The target was the antitoxin Xre/MbcA/ParS-like toxin-binding domain-containing protein from Terriglobales.

Target sequence: MLATSTFASADPALFNPQSGRLDASRIASEIQLPVSTIAEAIGKKAPSVRKHPDASSLQPELRRVYRIWVAIVELYAGNKKSARIFLNAPNKHLENQAPVEFIEGGDLKPLEALVEAMTTRQPA

Starting minibinder sequence: SREEKERVIRERVERARAQGGELAAGLLARYGLEVYDAVKDAKSPEEVAAKALAQLPPMSPEEVRRLI

This is the structural model for those sequences.
């Protein structure tokens, strides 16, 4: 299955074109983080993720990372350079830590809450 | 001083627009004082926008696009 538009502004480069599933190595490359960091974010061991980056078992957690990425890219009207800078900039709503620190720590919930606030209707 | 910051902000708005950085320009025009320290060393419109949004209350993509 090819990438779908159900995740607003879908990023086809993040999917394995043969399987149609999200690919952890492609996500790592796109965000510019090591595969080991993505593996930690999703609670898996890096060698296993490198060997089977589009495995079905990874998909629930990879979708979490994907949604975070797509939401940030959409905030910047598709500008991935800005999105990467945002991921590395201290954020007031994340206790002045960069979003990447939460990915590296395998604790996606604060970052998910931030992007959820950004995607809900009306400003807080 | 606040007046000096406001003058710097106006200059940066014009520079961002000249570079095609409409989001950066809009953020600076509306929130420049609030994000002044966060963006003062930014060297590109992309960096300005990203660092400004990291310091502001969460905005929806629609709200961000209205600044463009």
């Amino acid at each position: 299955m090819l990438a779908t538009s159900t995740f607003a502004s879908a990023d086809p480069a993040l999917f394995n074109p043969q399987s149609g599933r999200l690919d952890a190595s492609r996500i790592a490359s796109e965000i510019q983080l090591p595969v080991s960091t993505i593996a930690e974010a999703i609670g898996k061991k890096a060698p296993s993720v490198r060997k089977h980056p589009d495995a079905s078992s990874l998909q629930p957690e990879l979708r979490r990372v994907y949604r975070i990425w797509v939401a940030i890219v959409e905030l910047y009207a598709g500008n991935k350079k800005s999105a990467r800078i945002f991921l590395n900039a201290p954020n007031k709503h994340l206790e002045n830590q960069a979003p990447v620190e939460f990915i590296e720590g395998g604790d996606l919930k604060p970052l998910e809450a931030l992007v959820e606030a950004m995607t809900t209707r009306q400003p807080a | 001083s606040r007046e000096e910051k406001e003058r710097v902000i106006r200059e940066r708005v014009e520079r961002a627009r000249a570079q095609g950085g409409e989001l950066a320009a809009g953020l600076l025009a509306r929130y420049g004082l609030e994000v002044y320290d966060a963006v003062k060393d930014a060297k590109s419109p992309e960096e300005v926008a990203a660092k400004a949004l990291a310091q502001l209350p969460p905005m929806s993509p629609e709200e961000v696009r209205r600044l463009i």

All structures and effects on binding described here were predicted by computer, not measured in a laboratory.

The first variant swapped P to F at position 57 and E to P at position 63, and the binder ended up with weaker predicted binding. Its loop residue P57 had only grazed target H93, while its E63, in helix 4, had rested against target P123. The variant could not be placed reliably on the target, so contacts offered no explanation. The starting design remained the incumbent, the best design so far.

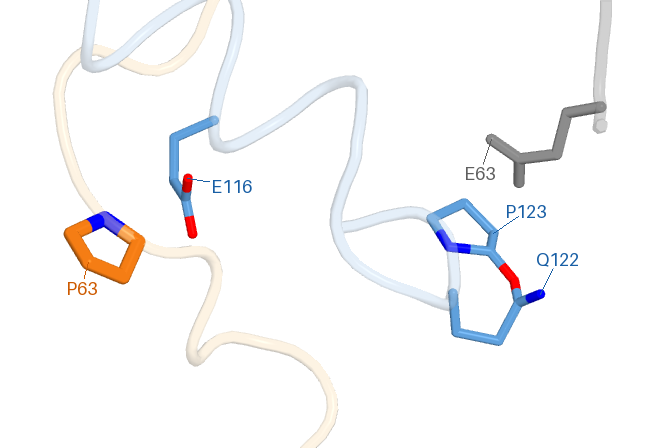
E to P at position 63, laid onto the earlier pose near target E116, Q122 and P123, with the old side chain gray, the new one orange and target residues blue. Dashes in these pictures mark polar contacts in a single prediction; some don't hold up in repeat predictions, and the text doesn't count them.

Relative to the incumbent, swapping L to M at position 53 was predicted to improve binding. Both side chains reached from helix 3 to target L75 and Y76, although binder A50 now lost touch with Y76. Flexible, unbranched methionine may have fitted this hydrophobic surface more comfortably. The swap was kept.

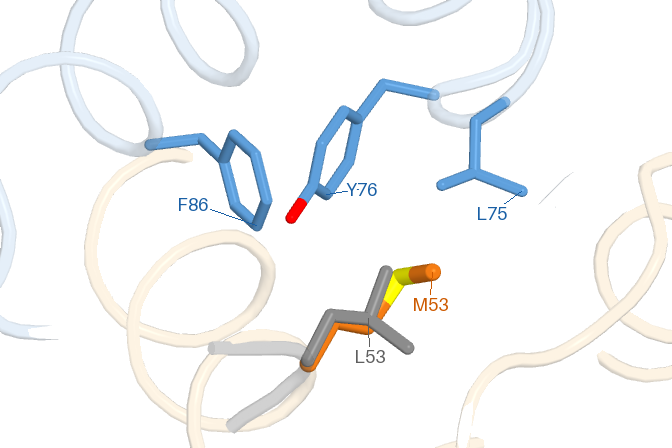
L to M at position 53, beside target L75, Y76 and F86.

A variant with Q to E at position 19, A to G at position 50 and M to F at position 59 seemed, in the model, to bind more strongly. Position 19 made no lasting target contact, and position 59 remained a glancing one. Binder A50 had pressed against target S82, I85 and F86; now the backbones of G50 and neighboring A49 hydrogen-bonded to target Y76. Removing a methyl group perhaps let helix 3 settle closer, though that swap was not tested alone. All three were carried forward.

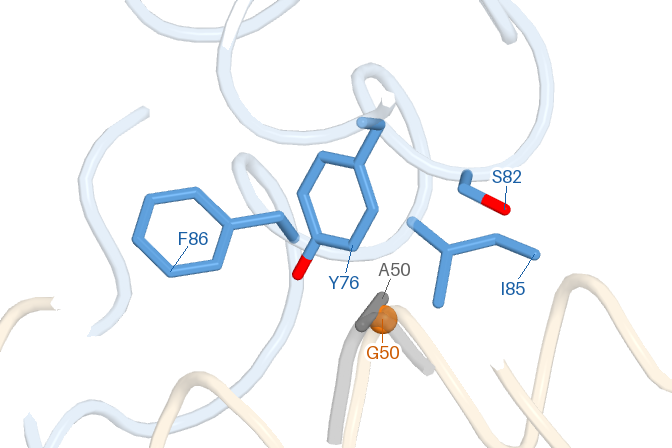
A to G at position 50, among target Y76, S82, I85 and F86.

As for G to D at position 50 with R to N at position 66, predicted binding ended up far worse, and both were dropped. No dependable pose emerged. Binder R66 had barely reached target P123, so suspicion fell on aspartate, which would put a charge where the binder's backbone had closely approached target Y76.

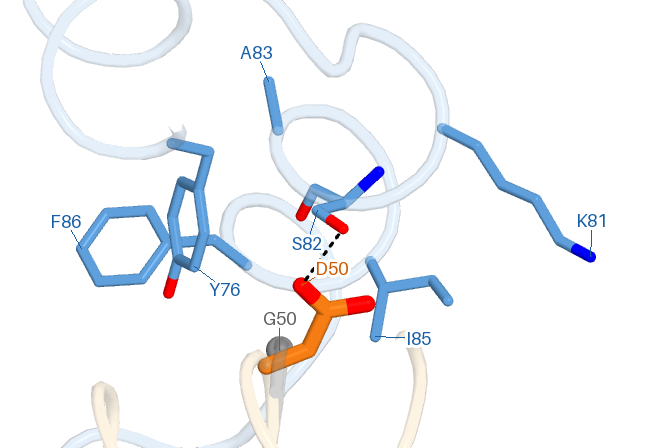
G to D at position 50, with target residues including Y76, S82, I85 and F86.

Against the incumbent, A to W at position 49 with P to M at position 58 was expected to bind far worse and was discarded. Binder A49 had nestled against target Y76, while binder P58 had touched target H93 and hydrogen-bonded through its backbone to target R121. The new arrangement was uncertain, but tryptophan may have crowded the helix, or losing proline may have loosened the loop.

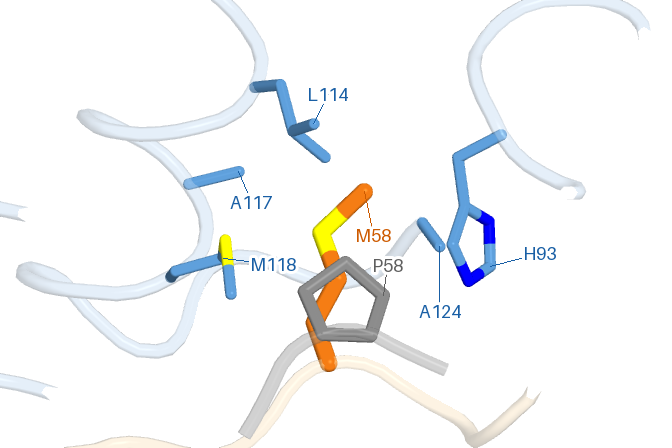
P to M at position 58, near target H93, L114, A117 and M118.

The variant combining E to Q at position 47, L to F at position 56 and E to H at position 63 appeared to bind much less strongly in the prediction. In the incumbent, E47 lay against target I85, the L56 backbone bonded to target H93, and E63 formed a salt bridge with target R121. Histidine would forfeit that charge pairing, but without a credible pose no swap could be singled out. None was kept.

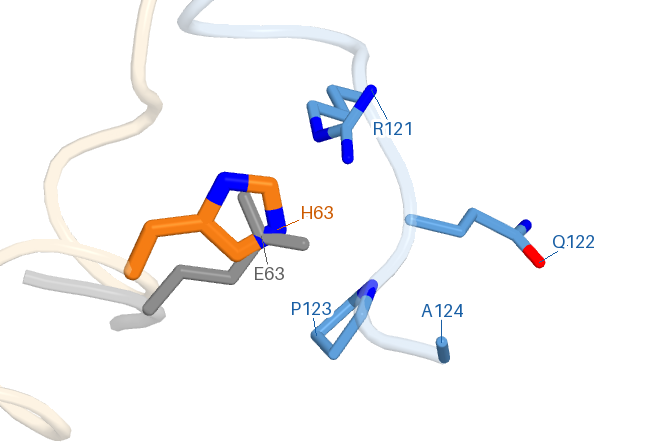
E to H at position 63, laid onto the earlier pose near target R121, Q122, P123 and A124.

With M to Y at position 53, A to M at position 54 and F to V at position 59, modelled binding ended up far weaker, and the incumbent stood. Binder M53 had covered target L75 and Y76, while binder A54 sat against target F86 and N91, bonded backbone to backbone with target K92. Enlarging both may have overfilled this face of helix 3, although the variant's placement was too uncertain to tell.

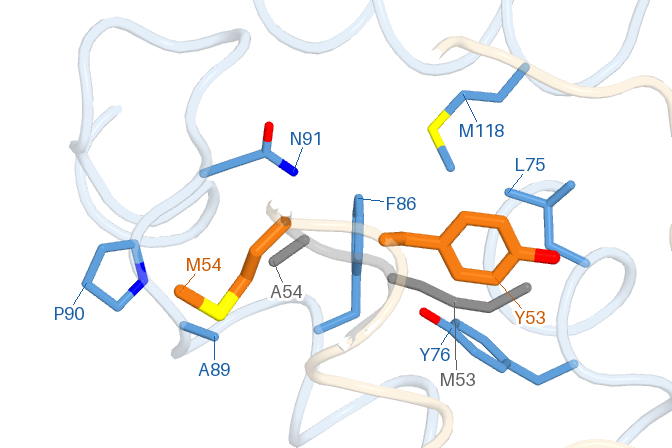
A to M at position 54 and M to Y at position 53, near target L75, Y76, F86 and N91.

Relative to the incumbent, reverting G to A at position 50 and F to M at position 59 gave weaker predicted binding. Alanine regained its contacts with target S82, I85 and F86, but the backbone bonds to target Y76 disappeared, and binder P61 left target E74. Position 59 stayed peripheral. Since binder E19 was still present, it evidently could not account for the earlier gain alone. The reversal was dropped.

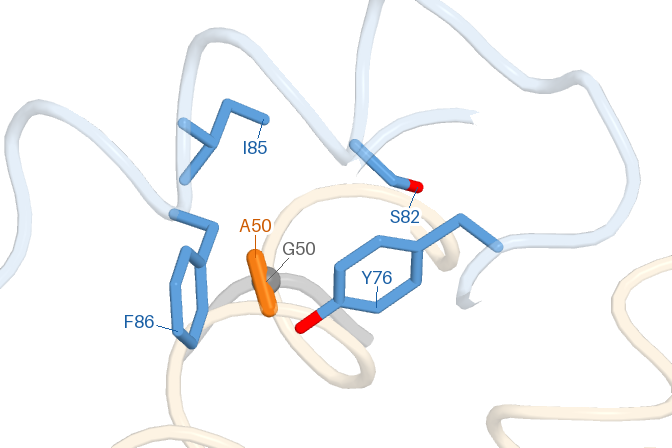
G to A at position 50, among target Y76, S82, I85 and F86.

It seemed from the model that L to I at position 23, A to L at position 54 and E to W at position 63 together weakened binding greatly. The original residues had engaged target Y76, the F86 patch and R121, respectively. No trustworthy complex was obtained; crowding at position 54 and loss of the salt bridge were both plausible causes. The incumbent was retained.

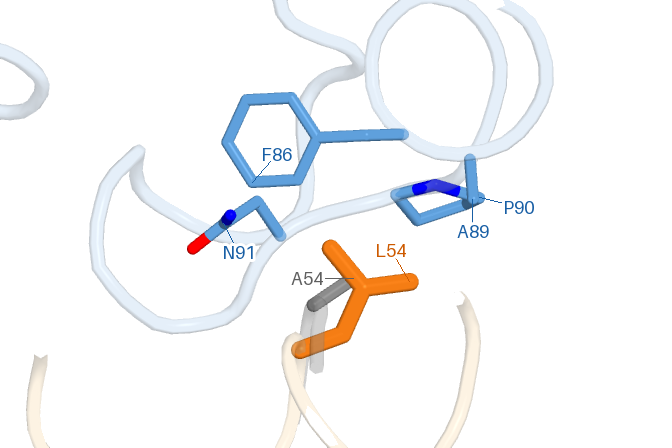
A to L at position 54, beside target F86, A89, P90 and N91.

As for K to R at position 51 with A to I at position 54, computed binding came out far worse, and neither was kept. The pose was again unresolved. Binder K51 had only skimmed target I85 and A89, and arginine preserved its charge, making bulk at position 54 the likelier cause.

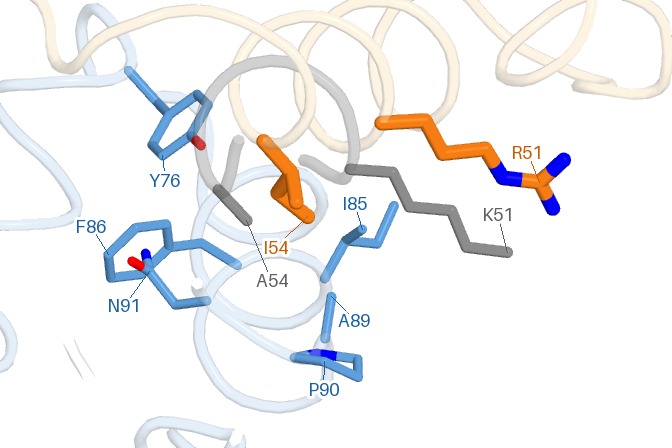
A to I at position 54 and K to R at position 51, near target I85, F86, A89 and N91.

Compared with the incumbent, G to A at position 50, K to L at position 51 and R to K at position 66 gave far poorer predicted binding. Positions 51 and 66 hardly met the target before or after. Alanine again leaned on target S82, I85 and F86, and binder A49 again lost its bond to target Y76, suggesting that even a methyl group disturbed the fit. The variant was set aside.

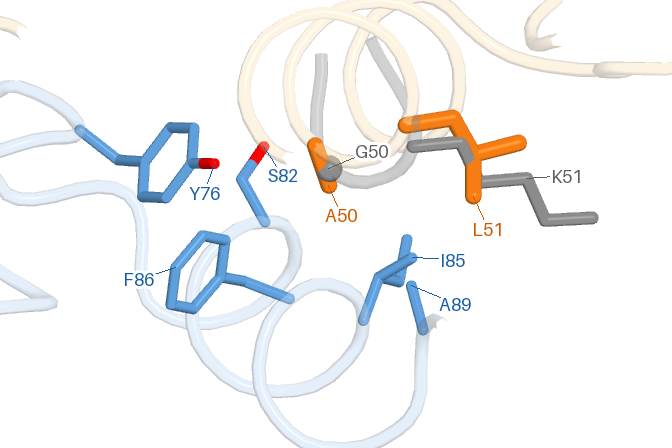
G to A at position 50 and K to L at position 51, near target Y76, S82, I85, F86 and A89.

The variant with G to A at position 26 and Y to F at position 31 seemed, by prediction, to bind more strongly. Neither helix 2 position held a steady target contact before or after, so the effect was presumably indirect, perhaps through alanine's preference for helices or altered internal packing. Binder M53 gained contact with target F86, while the backbone bonds from G50 to target Y76 and from P58 to target R121 were lost. This became the incumbent.

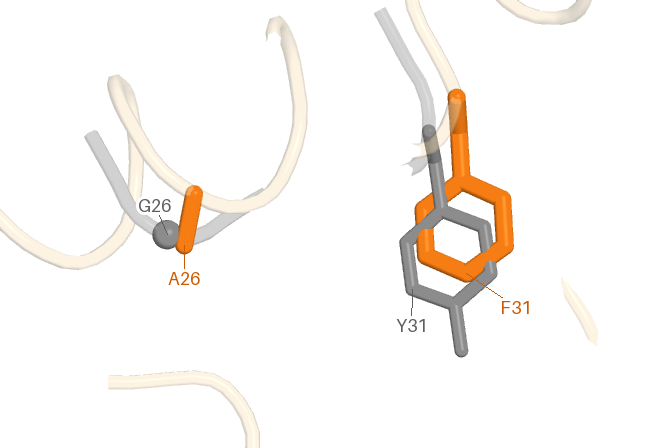
G to A at position 26 and Y to F at position 31, with no target residue near enough to draw.

After K to F at position 51, F to E at position 59 and P to L at position 61, predicted binding ended up about the same. Binder F51 settled on target I85, L61 moved from target E74 to L75 and Y76, and E59 brushed target A117. Binder P58 and E62 gained contacts, but M53 and V64 lost target L75, and A54 lost target F86. Gains and losses may have cancelled, and the incumbent stayed.

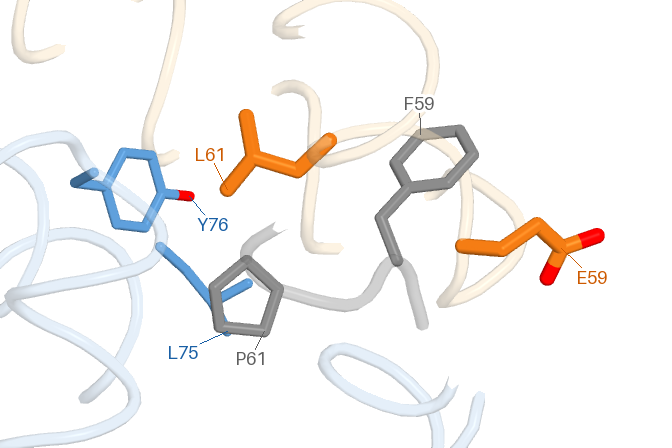
P to L at position 61 and F to E at position 59, with target L75 and Y76 and the old binder laid onto the new pose.

Relative to the incumbent, A to G at position 54 was expected to bind better. Glycine gave up packing against target F86 and N91 but preserved the backbone bond to target K92. Binder P61 gained target L75, while P58 left target H93. Every variant with a larger residue here had fared badly, suggesting that room for the backbone mattered more than side-chain contact. The swap was adopted.

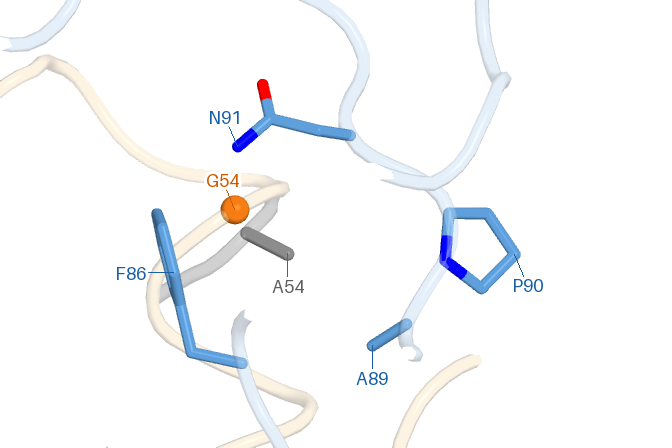
A to G at position 54, beside target F86, A89, P90 and N91.

It appeared that E to P at position 63 with V to I at position 64 made modelled binding much weaker. The salt bridge to target R121 and valine's contact with target L75 vanished, and binder P61 left target E74. New contacts from binder G50, M53 and P58 apparently could not compensate for this loosening of helix 4. Both swaps were rejected.

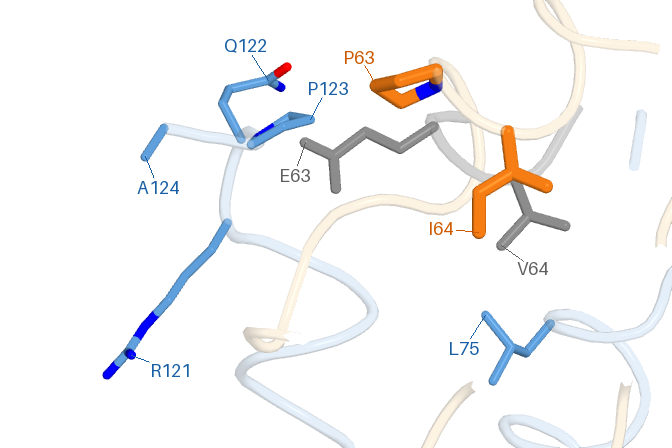
E to P at position 63 and V to I at position 64, near target L75, R121 and P123.

As for E to S at position 47 with F to W at position 59, predicted binding ended up far worse, and neither was retained. Short serine scarcely reached target I85, against which glutamate had packed, while tryptophan only grazed target L75 and M118. Binder P58 gained contacts with target H93 and M118. Either the lost packing or the larger ring could have been responsible.

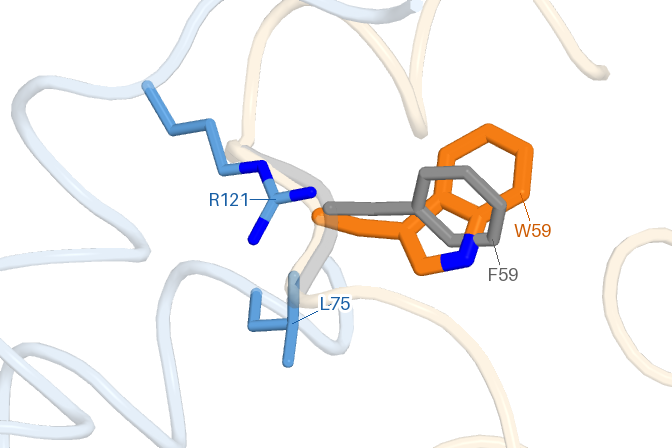
F to W at position 59, near target L75 and R121.

The best design overall was therefore the incumbent carrying E19, A26, F31, G50, M53, G54 and F59. It had a confidently modelled interface and was predicted to bind far better than the starting design.

Final sequence: SREEKERVIRERVERARAEGGELAAALLARFGLEVYDAVKDAKSPEEVAGKAMGQLPPFSPEEVRRLI

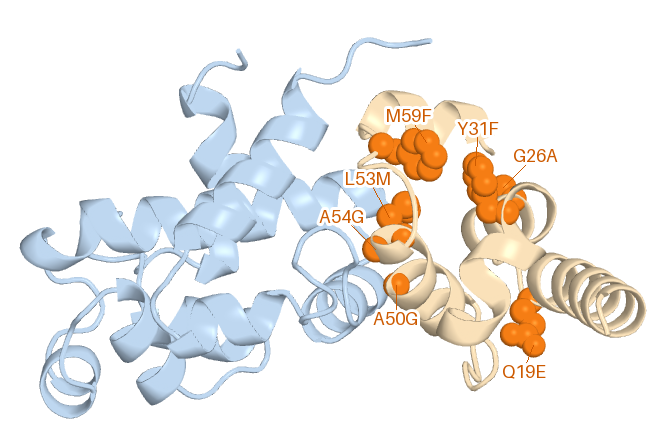
The final complex, with the target pale blue, the binder pale orange and side chains that differ from the start as orange spheres.

For this target, the predictions favored a binder that brought the backbone of helix 3 and the following loop close to the surface. Binder A49 hydrogen-bonded to target Y76, and binder E46, G54, Q55 and L56 to target S82, K92, P90 and H93, respectively. The clearest preferences, each isolated by a single swap, were glycine at position 54 and methionine at position 53, whose flexible hydrophobic chain finally lay against target L75, Y76 and F86.

Combined swaps suggested, less firmly, a small residue at position 49, glycine at 50, a side chain at 47 long enough to reach target I85, and an acidic residue at 63 facing target R121. The binder's nonpolar L23, P58, P61 and V64 completed the packing, and A26 with F31 helped from outside the interface. The predictions disfavored variants that added bulk at positions 49, 50 or 54, put a charge at 50, or replaced the glutamate at 63.